Side-chain replacements in a minibinder against an Imm70 family immunity protein

The target was an Imm70 family immunity protein from Actinomycetes.

Target sequence: MLESTDGQRLLDLGGHELTHSILSIVTVHLQSLLPQVPLAVQFLRFGTCAASDAQETARQLNLVRDALAQVSPEDAIWDLNDRTVLPPWTGNLSPIVTSCANLYTTSDGRDLLWELVVLLTYASVVETSVRVID

Starting binder sequence: SREEIFLKMFKKLLEDFMESLLSRGVSEEEFEEEADEFFERFERYVERFDESGRFRRRLRRRRRRDKPSAKSRFLAFRRRRRR

Here is the predicted structure of the unmutated complex.
Amino acid sequence: MLESTDGQRLLDLGGHELTHSILSIVTVHLQSLLPQVPLAVQFLRFGTCAASDAQETARQLNLVRDALAQVSPEDAIWDLNDRTVLPPWTGNLSPIVTSCANLYTTSDGRDLLWELVVLLTYASVVETSVRVID
Amino acid sequence: SREEIFLKMFKKLLEDFMESLLSRGVSEEEFEEEADEFFERFERYVERFDESGRFRRRLRRRRRRDKPSAKSRFLAFRRRRRR
Repeated sequence: MLESTDGQRLLDLGGHELTHSILSIVTVHLQSLLPQVPLAVQFLRFGTCAASDAQETARQLNLVRDALAQVSPEDAIWDLNDRTVLPPWTGNLSPIVTSCANLYTTSDGRDLLWELVVLLTYASVVETSVRVID
Repeated sequence: SREEIFLKMFKKLLEDFMESLLSRGVSEEEFEEEADEFFERFERYVERFDESGRFRRRLRRRRRRDKPSAKSRFLAFRRRRRR
């Protein structure tokens, strides 16, 4: 679970697997984007973001989201470190999914990448950080 | 105040949204569709935290001005790129 450190915004991802999958897709299919999005990579990898970085991290996540829109959901990678592990939606992809940009959902069914951008935008506005809580 | 936080968030999210549309070179029709989705997504976010509904109503009034303003900025930028 991610939270703004003022405790006012929470986001339940169900674990690390979804953000790891996003990084796996970027690393394999969108490698040329990596130099443009170092803060987004850091955030997706560790779930932490300093208050001073929150606005730029949100901007970089929008670049990631736009790039993922060009990747077919059938090309999603669940785990770069073990490519034999298939995504849990294999064979059951919702018809509303049009790309890897809208493939991921929070535990309560919201658009994951939108919710990450909104969490960081909130953190930027109130000048607080984002952290992982268990 | 809570409304000030929402307004600041809206302005930042809108600027990121505009940057995305301009960099992708979307058509005018795509702009209309994505702008409607953007406003609806943000309205739903606000609804989760705005118990009174006052800011959601303010945001709906603002949408009637801000969407045409954003469209004008979008079209003006496209005209400059043709030079």

All structures and outcomes described here were computed, with designs judged at their predicted interfaces, and none was measured.

The first mutant combined F38Y and R48Q in the binder's second helix. F38 had rested on target W114, while R48 had formed a salt bridge with target E115 and lain against target R110 despite their like charges. The predicted effect was strongly negative. Y38 still met W114, but Q48 only grazed R110, and the binder's E19 and R24 lost their salt bridges. Neither replacement could be blamed individually.

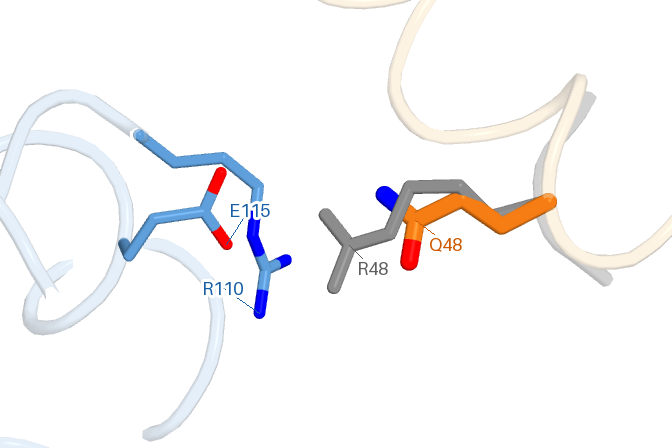
R48Q beside target R110 and E115, with the old side chain gray, the new one orange and target residues blue. Throughout, dashed lines are the polar contacts of just the one model drawn; the text goes by what most predictions agree on, which may be fewer bonds.

F38V, made alone, shortened the side chain that lay on target W114. It was predicted to be harmful, and the starting design remained the current lead. Valine scarcely reached the tryptophan, suggesting that its broad ring needed a larger partner.

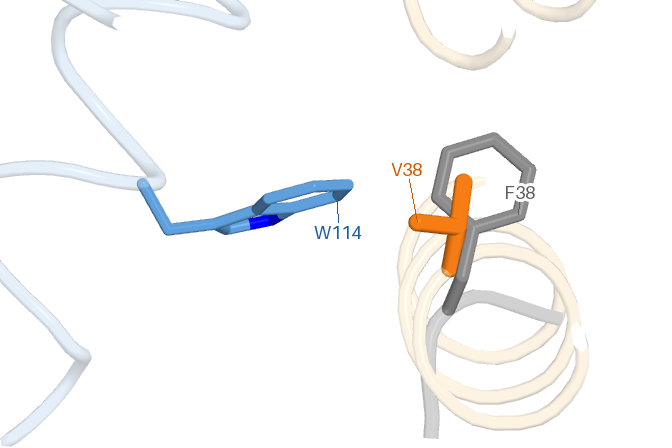
F38V and target W114.

F38I and R48N together altered the same contacts with target W114, R110 and E115. This mutant was predicted to be very harmful. Isoleucine maintained packing on W114, whereas asparagine found no stable partner. The missing arginine contacts were a plausible cause, although I38 may have contributed.

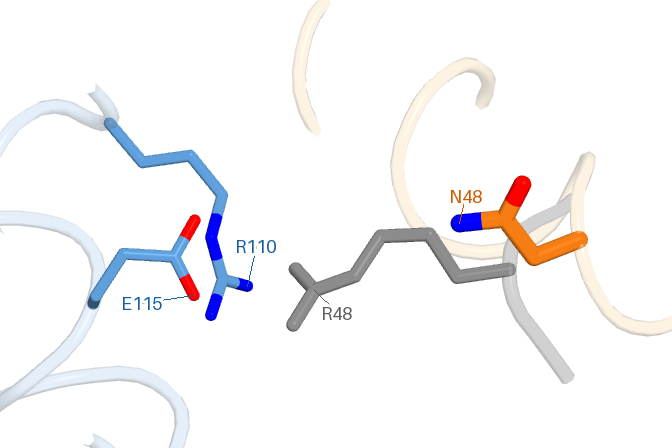
R48N with target R110 and E115.

Next, F38Y was paired with R48K, retaining a ring by target W114 and a positive charge where arginine had bridged to E115. The predicted effect was again strongly negative. Y38 stayed on W114, but lysine made no lasting contact, and the binder's E19 and R24 salt bridges disappeared. In this combination, charge alone did not reproduce arginine's interactions.

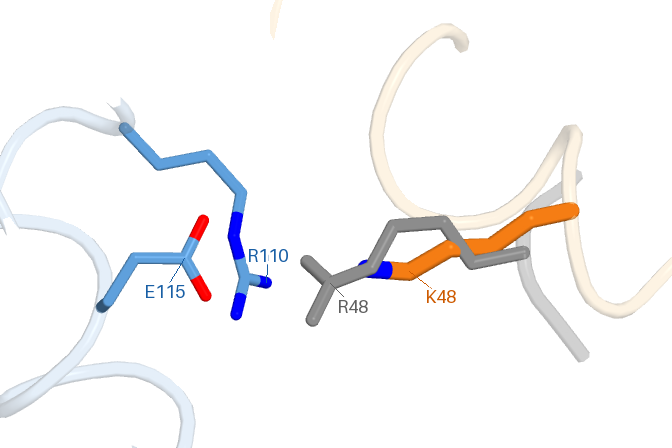
R48K with target R110 and E115.

R48F by itself put an aromatic ring in place of the arginine that touched target R110 and E115. The replacement was predicted to be harmful. Phenylalanine engaged neither residue consistently, and no other contact changed. Arginine's long reach and flat, charged tip probably let it lie along R110 while pairing with E115.

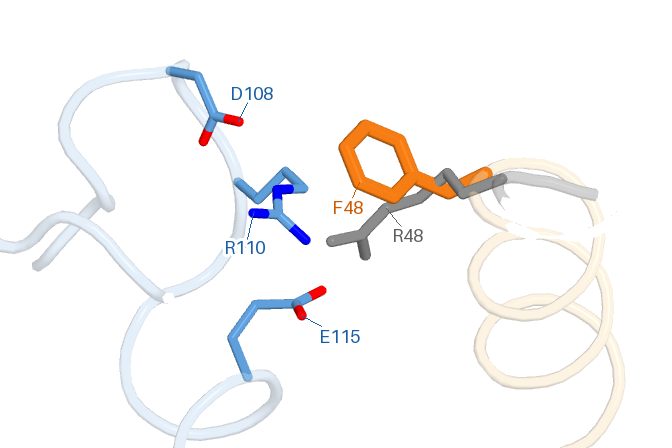
R48F near target D108, R110 and E115.

In the binder's first helix, M9R and S20D replaced a methionine nestled against target T121, Y122 and V125 and a serine hydrogen-bonded to target D66. The pair was predicted to be severely harmful, and the binder could no longer be placed reliably. A charge forced into a largely nonpolar patch, or a carboxylate facing D66, could each have been responsible.

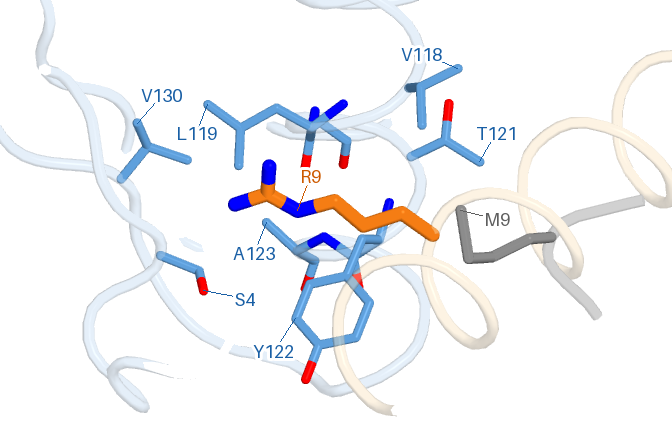
M9R, overlaid on the earlier design's pose, among target residues including V118, T121 and Y122.

F55M changed a residue in the binder's third helix that had no persistent contact with the target. Its predicted effect was positive, and the mutant became the current lead. Methionine also stayed clear of the target, and the salt bridge from binder R41 to target D111 was lost. The contacts did not explain the gain.

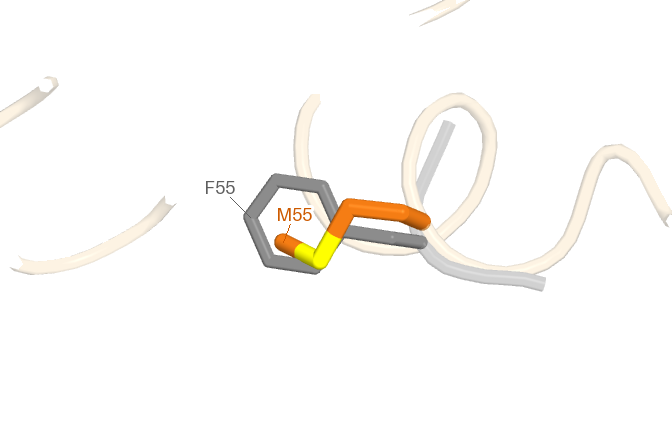
F55M, with no target residue near enough to show.

On this background, R48E reversed the charge of the side chain lying by target R110 and E115. The reversal was predicted to be harmful. Glutamate had no steady partner and the binder shifted. Its Y45 lost a hydrogen bond to target R9, while its F49 gained contacts with target R9 and Y122, and its R56 bonded to the backbone of target G7. These apparently did not compensate for the lost interactions.

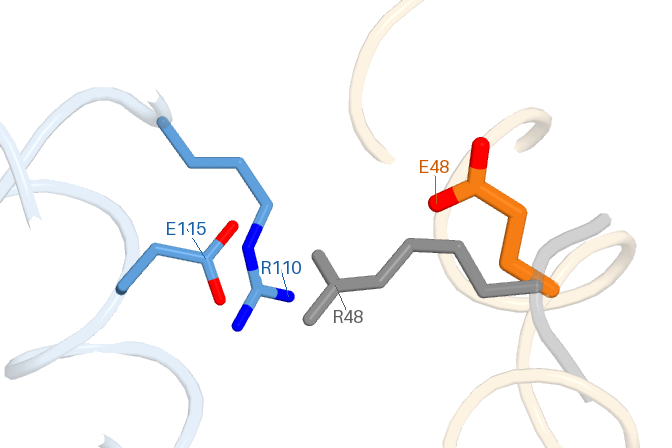
R48E with target R110 and E115.

S20F and R41F introduced two aromatic rings. S20 had hydrogen-bonded to target D66, and R41 had lain on target W114, near the like charge of target R65. The predicted effect was strongly negative, with no dependable placement of the binder. Both sites may have needed polar side chains, but their contributions could not be separated.

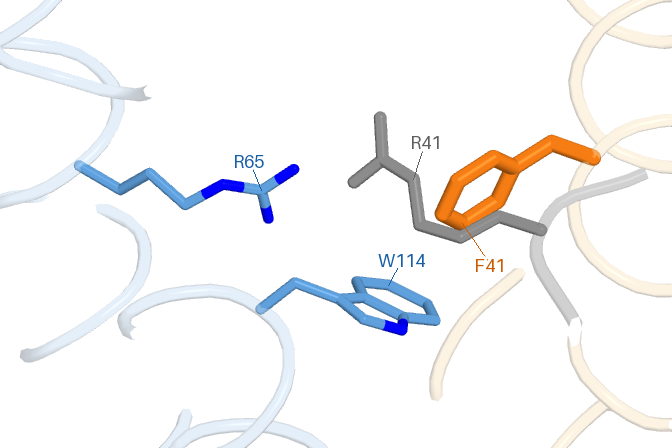
R41F with target R65 and W114.

R65A trimmed an arginine in the binder's third helix that had made no regular target contact. It was predicted to be harmless, with no clear benefit, and was not carried forward. Alanine likewise touched nothing on the target, consistent with a position outside the interface, although binder D16 gained a hydrogen bond to target N62.

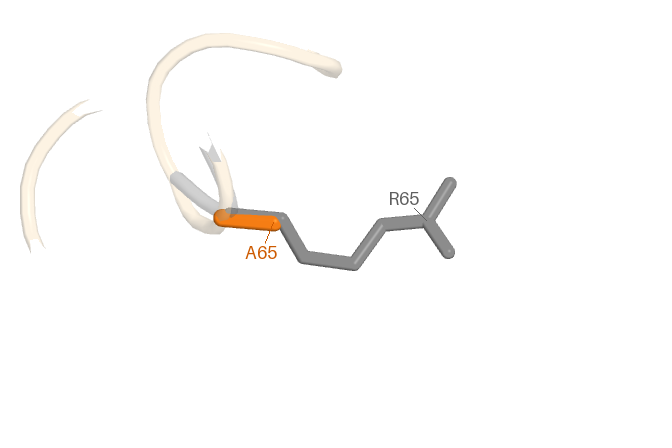
Binder replacement R65A, with no target residue close enough to draw.

Another mutant joined R48E, at the contact with target R110 and E115, to R54A, at a third-helix position without a stable target partner. Together they were predicted to be harmful. E48 formed a salt bridge with target R9, while A54 remained unengaged. Binder Y45 and F49 lost their hold on R9, and binder L13 and Y45 acquired contacts with target W114. The new ion pair seemed to come at the expense of existing contacts.

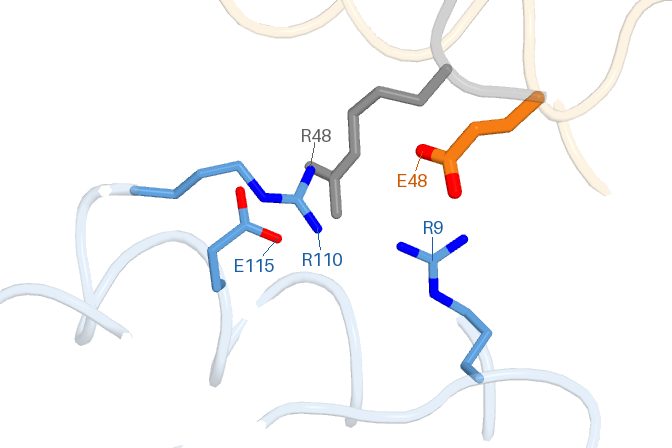
R48E with target R9, R110 and E115.

R41Y placed tyrosine where arginine had packed on target W114 near R65. The predicted effect was negative and large. Tyrosine touched both W114 and D111, while binder E19 lost its salt bridge with target R59. A rigid, neutral ring may have suited the acidic D111 less well than a flexible cation, but the current lead had no salt bridge there either, so the size of the penalty remained unexplained.

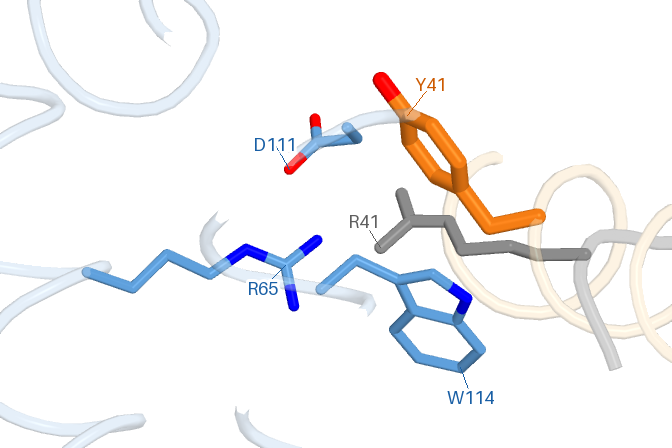
R41Y with target R65, D111 and W114.

In the first helix, E19R reversed the charge of a glutamate that had packed against target R59 and formed a salt bridge with it. This was predicted to be harmless, and the current lead was kept. R19 only brushed R59, while binder D16 gained a hydrogen bond to target N62. Either the salt bridge contributed little or the new bond offset its loss.

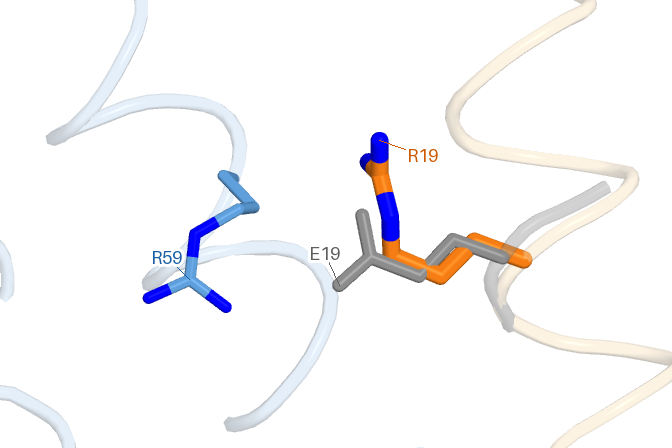
E19R and target R59.

F42M replaced a second-helix phenylalanine that had only skimmed target W114. The mutant was predicted to be harmful. Methionine packed on W114, but binder L13 also moved onto that residue and left target V118. The phenyl ring may have supported the arrangement of neighbouring side chains despite making little direct contact.

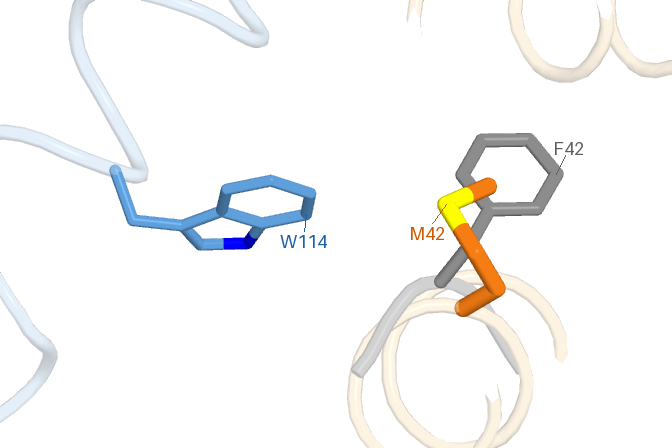
F42M and target W114.

E19Q and R48G removed the charges that had paired with target R59 and E115, respectively. Their joint predicted effect was negative. Neither new residue held a target contact, and the binder shifted, losing the bond from its Y45 to target R9 while its D16, F49 and F77 gained contacts. Since position 19 had tolerated charge reversal, the glycine, which can also destabilize a helix, was the likelier cause.

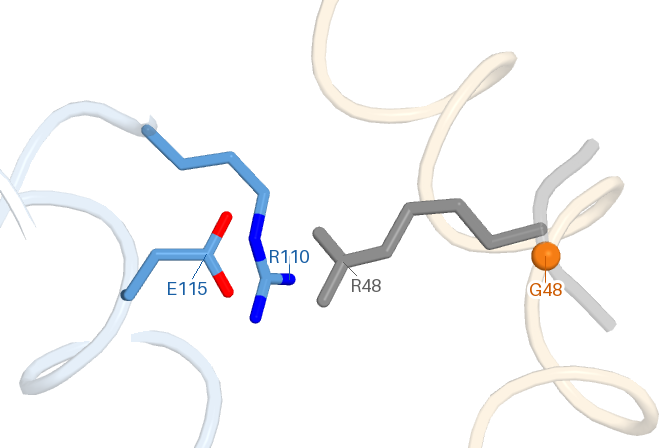
R48G with target R110 and E115.

Y45M exchanged a second-helix tyrosine that had both hydrogen-bonded to target R9 and packed on V118. It was predicted to be very harmful. Methionine retained the V118 contact but made no such bond, and binder L13 and F49 lost their packing on V118 and R9, respectively. Tyrosine probably organized this patch by supplying both a rigid ring and a hydroxyl group.

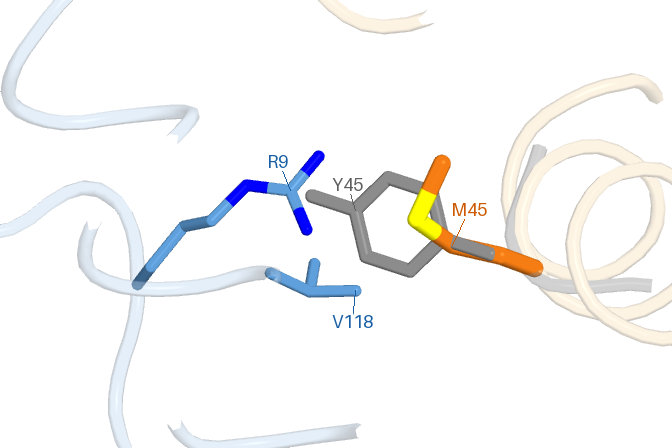
Y45M with target R9 and V118.

F10Y and D16L were made together in the first helix. F10 had lacked a steady target contact, and D16 had only lightly touched target R59 and N62. The pair was predicted to be helpful and entered the current lead alongside F55M. Y10 remained out of contact, whereas L16 packed on target A58 and R59. Binder R41 regained its salt bridge with target D111, and binder K12 lost a hydrogen bond to target Q55. Leucine plausibly suited the alanine methyl group and the arginine's hydrocarbon stem, but neither replacement was tested alone.

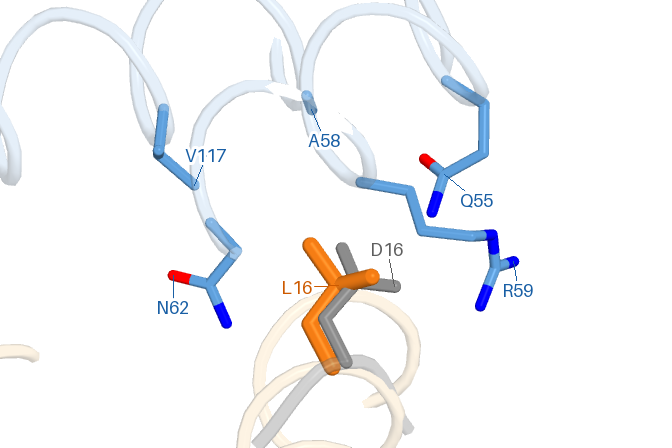
D16L among target Q55, A58, R59, N62 and V117.

R48E was then made in the updated lead, where arginine still lay against target R110 and paired with E115. Its predicted effect was negative, and it was discarded. Glutamate this time formed a salt bridge with R110. Turning a like-charge contact into an attractive one apparently did not repay the loss of arginine's packing and its bond to E115.

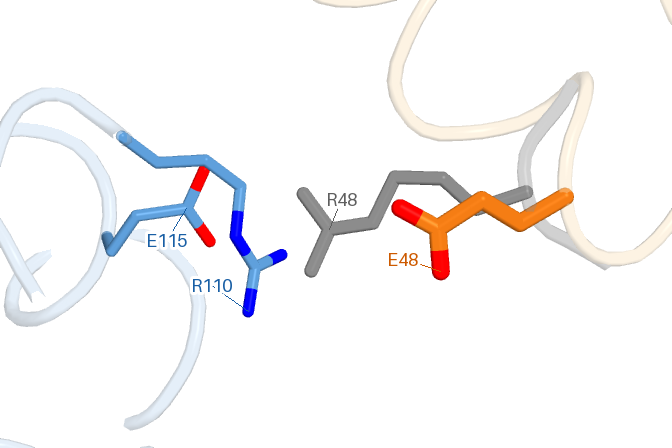
R48E beside target R110 and E115.

The best design overall carried F10Y, D16L and F55M. It had a confidently modelled interface and was predicted to be a large improvement on the start.

Final binder sequence: SREEIFLKMYKKLLELFMESLLSRGVSEEEFEEEADEFFERFERYVERFDESGRMRRRLRRRRRRDKPSAKSRFLAFRRRRRR

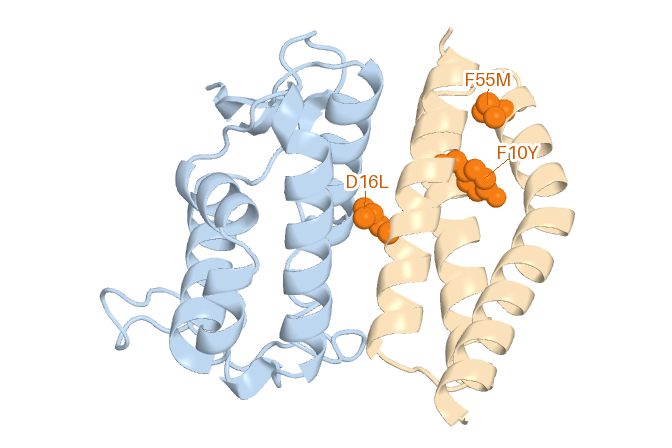
The final complex, with the target pale blue, the binder pale orange and side chains differing from the start as orange spheres.

Against this target, the predictions favored a largely nonpolar first-helix face, with binder I5, M9 and L13 covering target V118, T121, Y122, V125 and V126, flanked by K8 and K12. Leucine at binder position 16 extended that face to target A58 and R59, although its benefit was seen only together with Y10. Binder S20 and R24 supplied polar partners for target D66. Both mutants that changed S20, each with a second replacement, lost reliable placement.

On the binder's second helix, the predictions favored a large hydrophobic residue at 38 and arginine at 41 against target W114, phenylalanine at 42, tyrosine at 45 linking target R9 and V118, and arginine at 48 spanning target R110 and E115. They disfavored valine at 38, tyrosine at 41, methionine at 42 or 45, and every mutant lacking R48, even those that formed a new salt bridge. Binder positions 19 and 65 tolerated the replacements tried, and methionine was preferred at 55 without touching the target.